# Side-chain preferences of a minibinder against a Chryseobacterium protein

An isoleucine on a strand near the target's C terminus distinguishes this site, offering a hydrophobic surface among threonines, tyrosines and lysines. The target is a carboxypeptidase regulatory-like domain-containing protein from Chryseobacterium, possibly represented here by a single domain. All structures and binding effects are predictions; no binder has been made or tested.

Target sequence: MSKTIFFSAVILMATSCTGRIKIPDISGTVYEAKTLKPIENADIYIDEDSKAKTDAQGRFLIKKKMYSEKISVGGEAPPVIYKMTISKKEYKDTIIHYKNLFGGGNKNLTVKYDTIILKKK

Starting minibinder, 89 residues: NNHPPREQFSEEEKKELIRKMREFLRDNPLSERERREGEKLIRLIKKTSSVREIWRGFQRLHKTLKSEKTREQLAEIAADAINASAQQQ

Computed backbone of the complex, before any changes:
């Protein structure tokens, strides 16, 4: 059979074996509770490498983060667990917890929050 | 389960949301048009569990309401439902 097909398959498998998601691609839209309108410049924070600000339409994107190269002993895919804080001056923080026990094995995992609410203090 | 955060209200959440909407319509001085739009939202909540669709229904009703106080009360109902749903993931 074709050496090219075999070589390509090996590359894909090797890439998949090293690609374990720690933080998925995360997107969403943030609204103000009182007006139901989007909030610009709200801070979205999970960790130093996983943070964003909302744009004029209240939208944000946090880019996927993979586990460091020193991980992945053990057989099972690690869970995807995060605590995401949405904040802006004069607003109460909104905190979203996410846990997906088998999500680390799905390198295409994405999470979308169509509606996140901030309430004024 | 390998799924995104809750994109649907549970049946219990929908029942509570309908109850709150009925109280809102009963307890506020609304025009006939505003009442019709409120009833449309209740029908939407009965028809779908989609958080996105129901949120858009809230935005449509909010836009129709003339009174700032009434708009604020509606917005609080919507925000509390969304936040409560997100906390239970």
């Amino acid at each position: 059979m074709s050496k090219t097909i075999f070589f390509s398959a090996v590359i894909l498998m090797a890439t998949s074996c090293t690609g374990r998601i720690k933080i998925p691609d995360i997107s969403g839209t943030v609204y103000e509770a009182k007006t139901l309108k989007p909030i610009e410049n709200a801070d979205i924070y999970i960790d130093e490498d996983s943070k964003a600000k909302t744009d004029a339409q209240g939208r944000f994107l946090i880019k996927k983060k993979m586990y460091s190269e020193k991980i992945s002993v053990g057989g099972e895919a690690p869970p995807v667990i995060y605590k995401m804080t949405i904040s802006k001056k004069e607003y109460k923080d909104t905190i979203i917890h996410y846990k997906n026990l088998f999500g680390g094995g799905n390198k295409n995992l994405t999470v979308k929050y169509d509606t996140i609410i901030l309430k004024k203090k | 389960n390998n799924h995104p955060p809750r994109e649907q209200f549970s049946e219990e959440e929908k029942k509570e949301l309908i109850r709150k909407m009925r109280e809102f319509l009963r307890d506020n001085p609304l025009s006939e048009r505003e009442r019709r739009e409120g009833e449309k939202l209740i029908r939407l909540i009965k028809k779908t569990s989609s958080v996105r669709e129901i949120w858009r229904g809230f935005q449509r009703l909010h836009k129709t309401l003339k009174s700032e106080k009434t708009r604020e009360q509606l917005a609080e109902i919507a925000a509390d439902a969304i936040n409560a749903s997100a906390q239970q993931q």

The binder's third and fourth helices lie against that isoleucine, Ile117, and the target loop from Ala33 to Leu36, while its terminal loops reach neighbouring strands. Each candidate is made from, and compared with, the working design, meaning the best sequence so far.

## 1. Candidate W55Y

W55Y replaces a tryptophan in the binder's third helix that rests against target Tyr31, Leu36, Thr115 and Ile117. Predicted affinity for the variant goes down, and the starting sequence remains the working design. The complex cannot be modelled reliably, so the new contacts are unknown. A tyrosine hydroxyl may be poorly accommodated on this largely nonpolar patch.

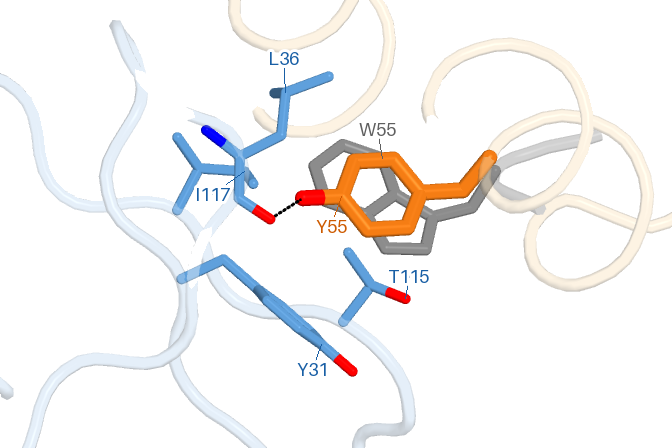
W55Y, with the old side chain in gray, the new one in orange, and target Tyr31, Leu36, Thr115 and Ile117 in blue. Only one of the repeated predictions is pictured each time, with dashes for its possible hydrogen bonds; some don't hold up in repeat predictions, and the text doesn't count them.

## 2. Candidate W55D and A75Y

W55D changes the same tryptophan, while A75Y enlarges a fourth-helix alanine that touches target Lys34 and Leu36. The variant shows reduced predicted binding and is set aside. No dependable placement emerges. Charge on the hydrophobic patch or crowding of the target loop could each be responsible.

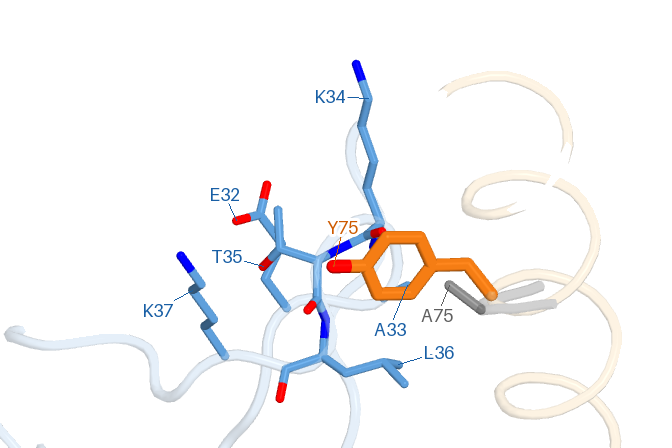
A75Y, laid onto the earlier design's pose, beside target residues Glu32 to Lys37.

## 3. Candidate H62D and I82V

H62D replaces a histidine lying against target Thr35 and Leu36, and I82V shortens an isoleucine that meets target Thr115 and Ile117. The prediction is that the pair reduces binding, so neither is kept. The binder's position is uncertain, although both replacements plausibly remove packing surface.

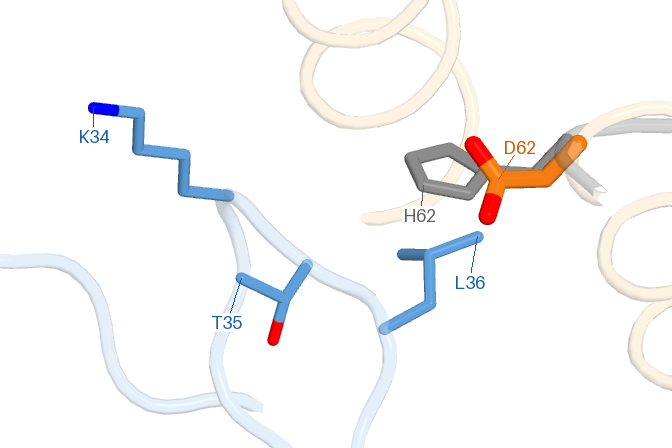
H62D, superimposed on the earlier design's pose, with target Lys34, Thr35 and Leu36.

## 4. Candidate R52K and W55F

R52K alters a third-helix arginine near the similarly charged target Lys112, and W55F alters the tryptophan covering target Tyr31, Leu36, Thr115 and Ile117. Computed affinity following these replacements turns out far higher, and both enter the working design.

Binder Phe55 keeps the tryptophan's partners, Lys52 touches target Asp114 while remaining near Lys112, and binder Pro4 gains contact with target Tyr98. A compact, wholly nonpolar ring may suit the patch better than tryptophan or tyrosine, but its contribution cannot be separated from that of R52K.

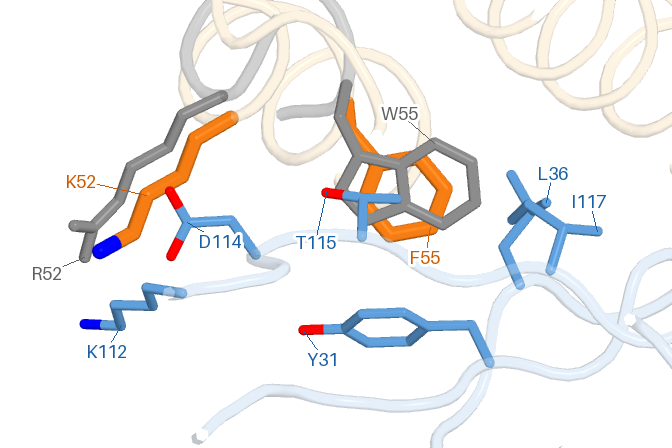
W55F and R52K with target Tyr31, Leu36, Lys112, Asp114, Thr115 and Ile117.

## 5. Candidate N2S and E72D

N2S shortens an N-terminal asparagine now touching target His97, and E72D shortens a fourth-helix glutamate that grazes target Lys34. It would seem that the pair leaves predicted affinity lower, and it is dropped. Binder Asp72 forms a salt bridge with Lys34, but Ser2 has no stable partner and Pro4 leaves target Tyr98. The N-terminal losses may outweigh the new ion pair.

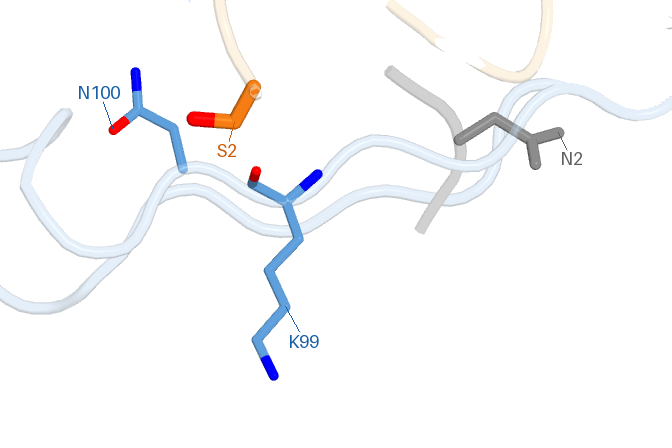
N2S near target Lys99 and Asn100, with the old binder laid onto the new pose.

## 6. Candidate R6P

R6P replaces an arginine in the binder's N-terminal loop that has no persistent contact with the target. Predicted affinity stays about the same, and the working design keeps its arginine. Proline finds no lasting partner either, which suggests that neither the charge nor the added rigidity matters much in this arrangement.

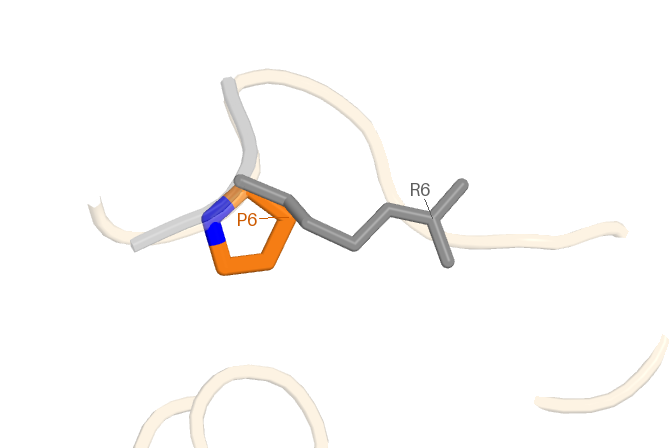
R6P, with no target residue close enough to be drawn.

## 7. Candidate P5Q and Q59V

P5Q replaces a loop proline resting on target Ile96 and Tyr113, while Q59V replaces a third-helix glutamine hydrogen-bonded to the backbone of target Leu36. The variant shows reduced binding in the model and is not retained.

The binder shifts, with its Gln5 bonding to the backbone of target Asp114 and Thr115, and its Val59 touching Leu36. Binder Asn2 gains target Tyr98 and Leu109, whereas binder Ala75 leaves target Lys34. These gains may not repay the loss of proline's packing and the Gln59 hydrogen bond.

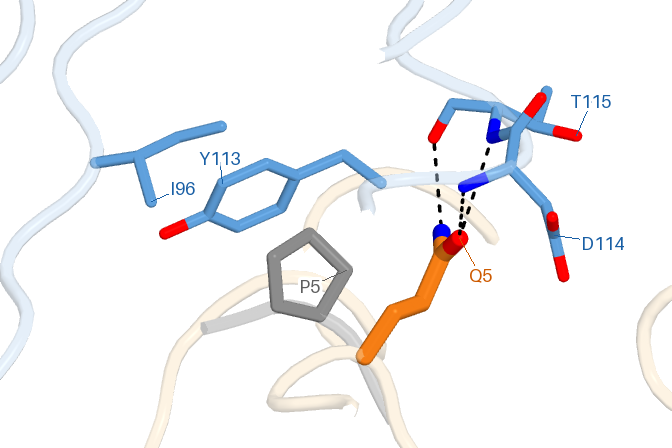
P5Q with target Ile96, Tyr113, Asp114 and Thr115.

## 8. Candidate E7N

E7N puts a neutral amide in place of a loop glutamate lying close to the negatively charged target Asp114. The prediction is that it enhances binding, and the replacement is carried forward.

Binder Asn7 lies against target Asp114 and hydrogen-bonds to the backbone of both Lys112 and Asp114. The binder shifts, bringing its Arg6 onto target Tyr98 and Val111 and its Glu68 into a salt bridge with target Lys34, while its Pro4 and Ala75 leave Tyr98 and Lys34 respectively. The likely benefit is the exchange of charge repulsion for hydrogen bonds, which an amide can both donate and accept.

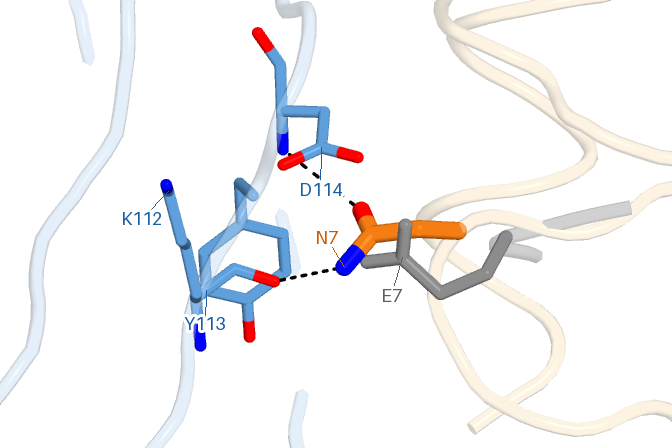
E7N with target Lys112, Tyr113 and Asp114.

## 9. Candidate R6M and Q89D

R6M replaces the arginine now lying across target Tyr98, Val111 and Tyr113, and Q89D replaces the C-terminal glutamine, which brushes target Lys99. Modelled affinity turns out higher, so both join the working design.

Binder Met6 keeps Val111 and Tyr113 as partners, and Asp89 settles against target His97. Binder Ala75 and Ala86 gain contact with target Ala33 and Ile96 respectively, and binder Gln87 hydrogen-bonds to His97. Methionine may suit its nonpolar neighbours, but a better-seated C terminus could equally explain the gain.

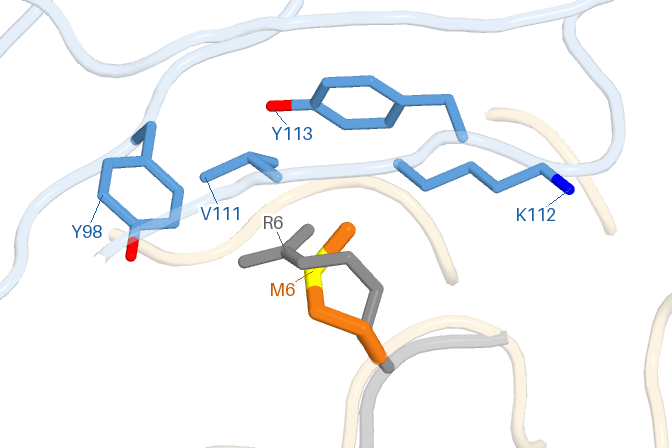
R6M with target Tyr98, Val111, Lys112 and Tyr113.

## 10. Candidate A78I and I82K

In the fourth helix, A78I enlarges an alanine that just reaches target Ile117, and I82K replaces the isoleucine against target Thr115 and Ile117. It would seem that these leave expected affinity lower, and neither is adopted.

Binder Ile78 reaches target Leu36, while Lys82 keeps the old partners and bonds to the Thr115 backbone. Among other rearrangements, binder Glu76 loses its salt bridge with target Lys119. Added bulk, or charge beside Ile117, may unsettle the helix.

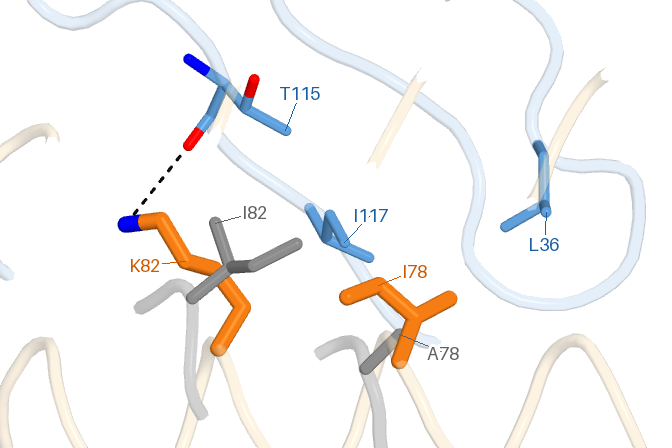
I82K and A78I with target Leu36, Thr115 and Ile117.

## 11. Candidate I82L

I82L exchanges the same isoleucine, in contact with target Thr115 and Ile117, for its isomer. Predicted affinity goes down sharply, and isoleucine stays. Leucine touches the same residues and binder Glu72 pairs with target Lys34, but binder Ala75 and Glu76 lose target Ala33 and Lys119 respectively. The contacts hardly explain so large a fall; isoleucine's particular shape may help seat the helix.

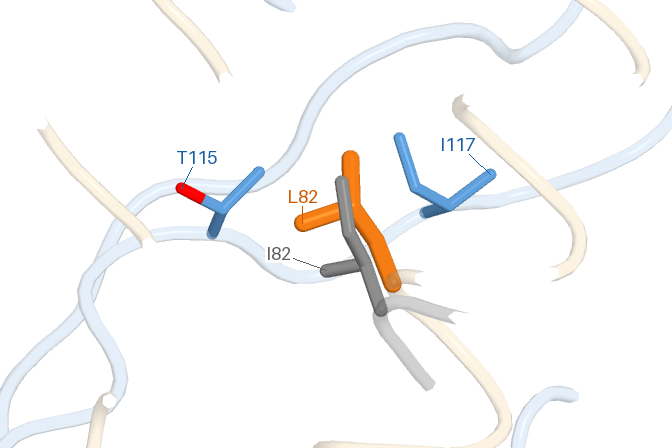
I82L with target Thr115 and Ile117.

## 12. Candidate N7K and Q88L

N7K replaces the asparagine bonded to the backbone of target Lys112 and Asp114. Q88L replaces a C-terminal loop glutamine that touches target Tyr98 and pairs, backbone to backbone, with His97 and Lys99. The variant shows greatly reduced predicted binding and is discarded. Binder Lys7 and Leu88 only skim target Asp114 and His97 respectively, and binder Met6 leaves target Tyr113. Both terminal loops appear to lose their anchorage, so neither replacement alone can be blamed.

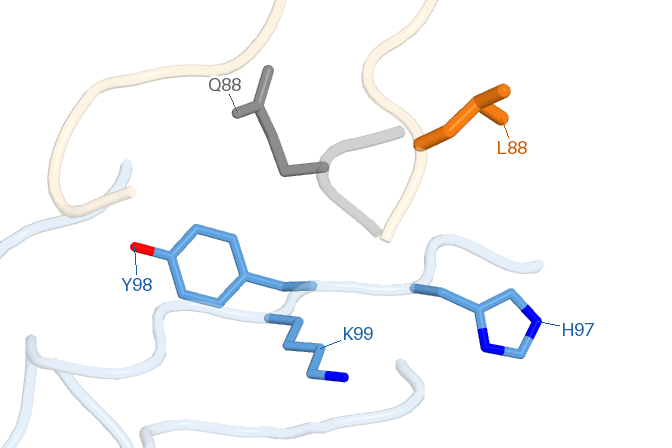
Q88L with target His97, Tyr98 and Lys99.

## 13. Candidate F55E and D89N

F55E substitutes an acid for the ring on target Tyr31, Leu36, Thr115 and Ile117, while D89N neutralises the aspartate beside target His97. The prediction is that the pair greatly reduces binding, and the working design stands. The binder docks differently, its Glu55 touching target Leu101 and forming a salt bridge with Lys99, and its Asn89 lacking a regular partner. As suspected for aspartate, the hydrophobic patch probably disfavours a carboxylate, although D89N may contribute.

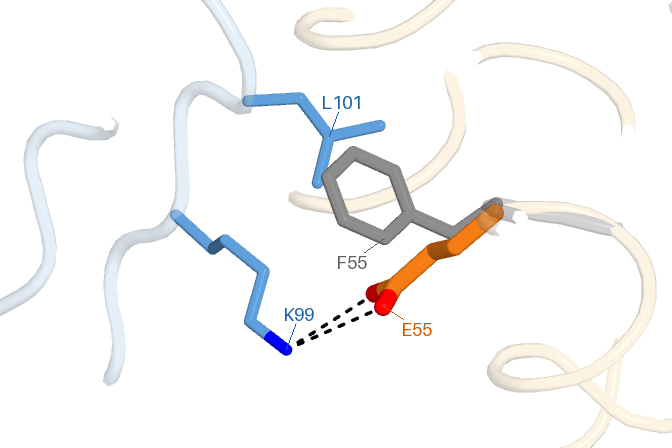
F55E with target Lys99 and Leu101, the old binder being laid onto the new pose.

## 14. Candidate N83Y and Q87H

N83Y replaces a fourth-helix asparagine that touches target Ile117 and bonds to its backbone. Q87H replaces a loop glutamine that rests on target Ile96 and hydrogen-bonds to Ile95 and His97. Computed affinity turns out lower, and both are left behind. The binder shifts, its Tyr83 merely grazing target Thr94 and Lys119 and its His87 grazing target Ile95, while its Met6 leaves target Val111 and Tyr113. The rings presumably cannot reproduce the amides' bonds to the target backbone.

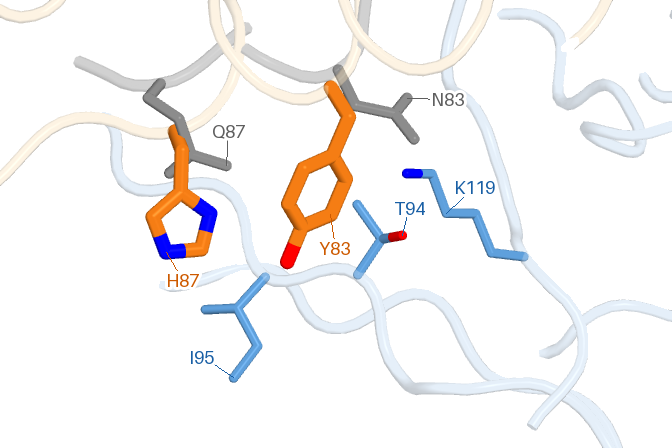
Q87H and N83Y with target Thr94, Ile95 and Lys119, the old binder being superimposed on the new pose.

## 15. Candidate N7W and R56W

N7W replaces the asparagine bonded to target Lys112 and Asp114, and R56W replaces a third-helix arginine with no consistent target contact. It would seem that these leave predicted affinity far lower, so neither is kept. Binder Trp7 touches target Lys112 and Tyr113 but retains only the Lys112 backbone bond, and Trp56 remains unengaged. Contacts with target Val111 and His97 are also lost. Bulk at position 7 is a plausible cause, though an indirect effect of R56W is not excluded.

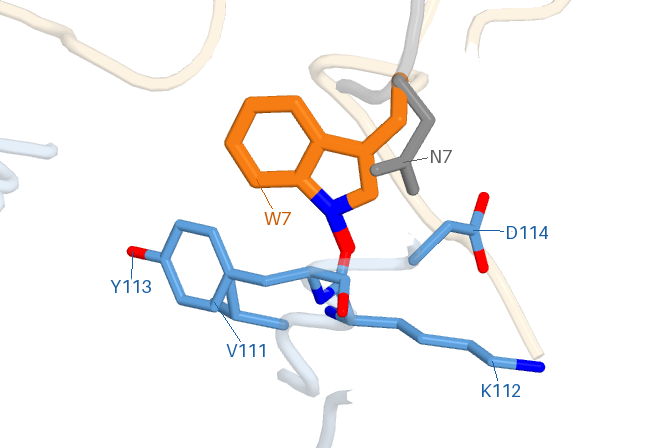
N7W with target Val111, Lys112, Tyr113 and Asp114.

## 16. Candidate N7D and D80K

N7D converts the amide beside target Asp114 to an acid, and D80K reverses the charge of a fourth-helix aspartate paired with target Lys119. Predicted affinity goes down steeply, and the working design is unchanged. In a shifted complex, binder Asp7 loses the backbone bonds and scarcely reaches Asp114, while Lys80 has no firm partner. Like charges at both sites probably outweigh new contacts with target Lys34 and Leu36.

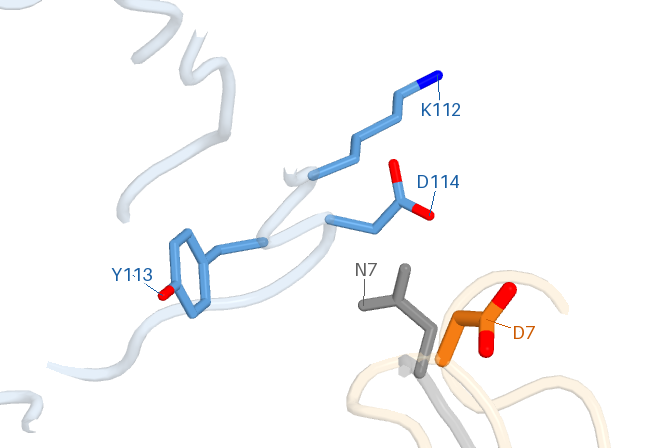
N7D with target Lys112, Tyr113 and Asp114.

## 17. Candidate A79I

A79I enlarges a fourth-helix alanine seated against target Ile117 and Lys119. The variant shows much weaker modelled binding and is not retained. Binder Ile79 keeps both partners and adds target Ala33, but binder Asp80 loses its salt bridge to Lys119, and binder Met6 and Asp89 leave target Val111 and His97 respectively. The larger side chain probably acts as a wedge where the helix needs to approach closely.

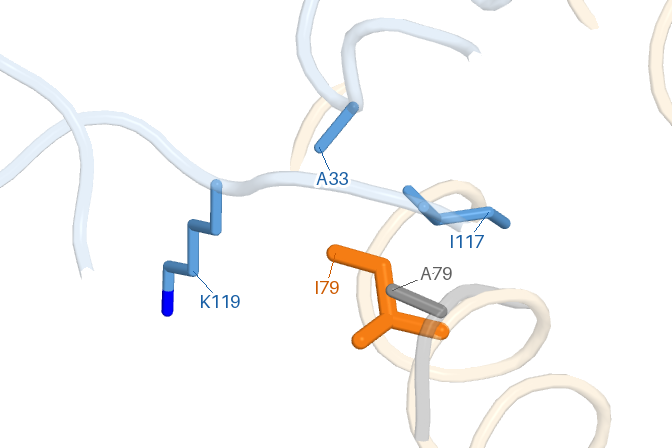
A79I with target Ala33, Ile117 and Lys119.

## The resulting design and the target's preferences

Candidate 9 ranks highest overall, carrying R6M, E7N, R52K, W55F and Q89D. Its predicted binding is far better than that of the starting design, and its interface is modelled with confidence.

Final sequence: NNHPPMNQFSEEEKKELIRKMREFLRDNPLSERERREGEKLIRLIKKTSSVKEIFRGFQRLHKTLKSEKTREQLAEIAADAINASAQQD

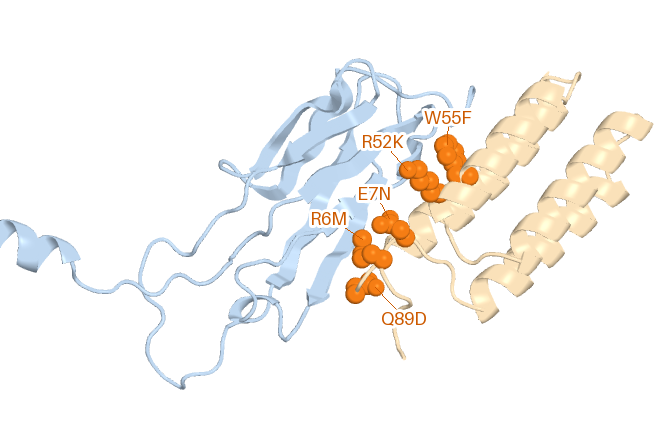
The whole final complex, with the target in pale blue, the binder in pale orange and side chains that differ from the start as orange spheres.

The predictions favour a closely fitted hydrophobic centre. Binder position 55 is best served by a nonpolar ring, phenylalanine in the leading design, over target Tyr31, Leu36, Thr115 and Ile117. Beside it, single replacements support a small alanine at binder position 79 and isoleucine over leucine at 82.

Around this centre, the predictions favour neutral amides that reach the target backbone. The evidence is clearest for binder Asn7, while Gln59, Asn83 and Gln87 are supported only by paired replacements. The same caution applies to binder Met6 on target Val111 and Tyr113, binder Lys52 at target Asp114, binder His62 against target Thr35 and Leu36, and binder Gln88 and Asp89 along the target's His97 strand. Acids at binder positions 76 and 80 complement target Lys119.

The models argue against a hydroxyl or an acid at binder position 55, extra bulk at 79, negative charge facing target Asp114 and positive charge facing target Lys119. They also discourage adding a local contact at the expense of the hydrogen bonds and salt bridges that appear to hold the fourth helix and terminal loops in place.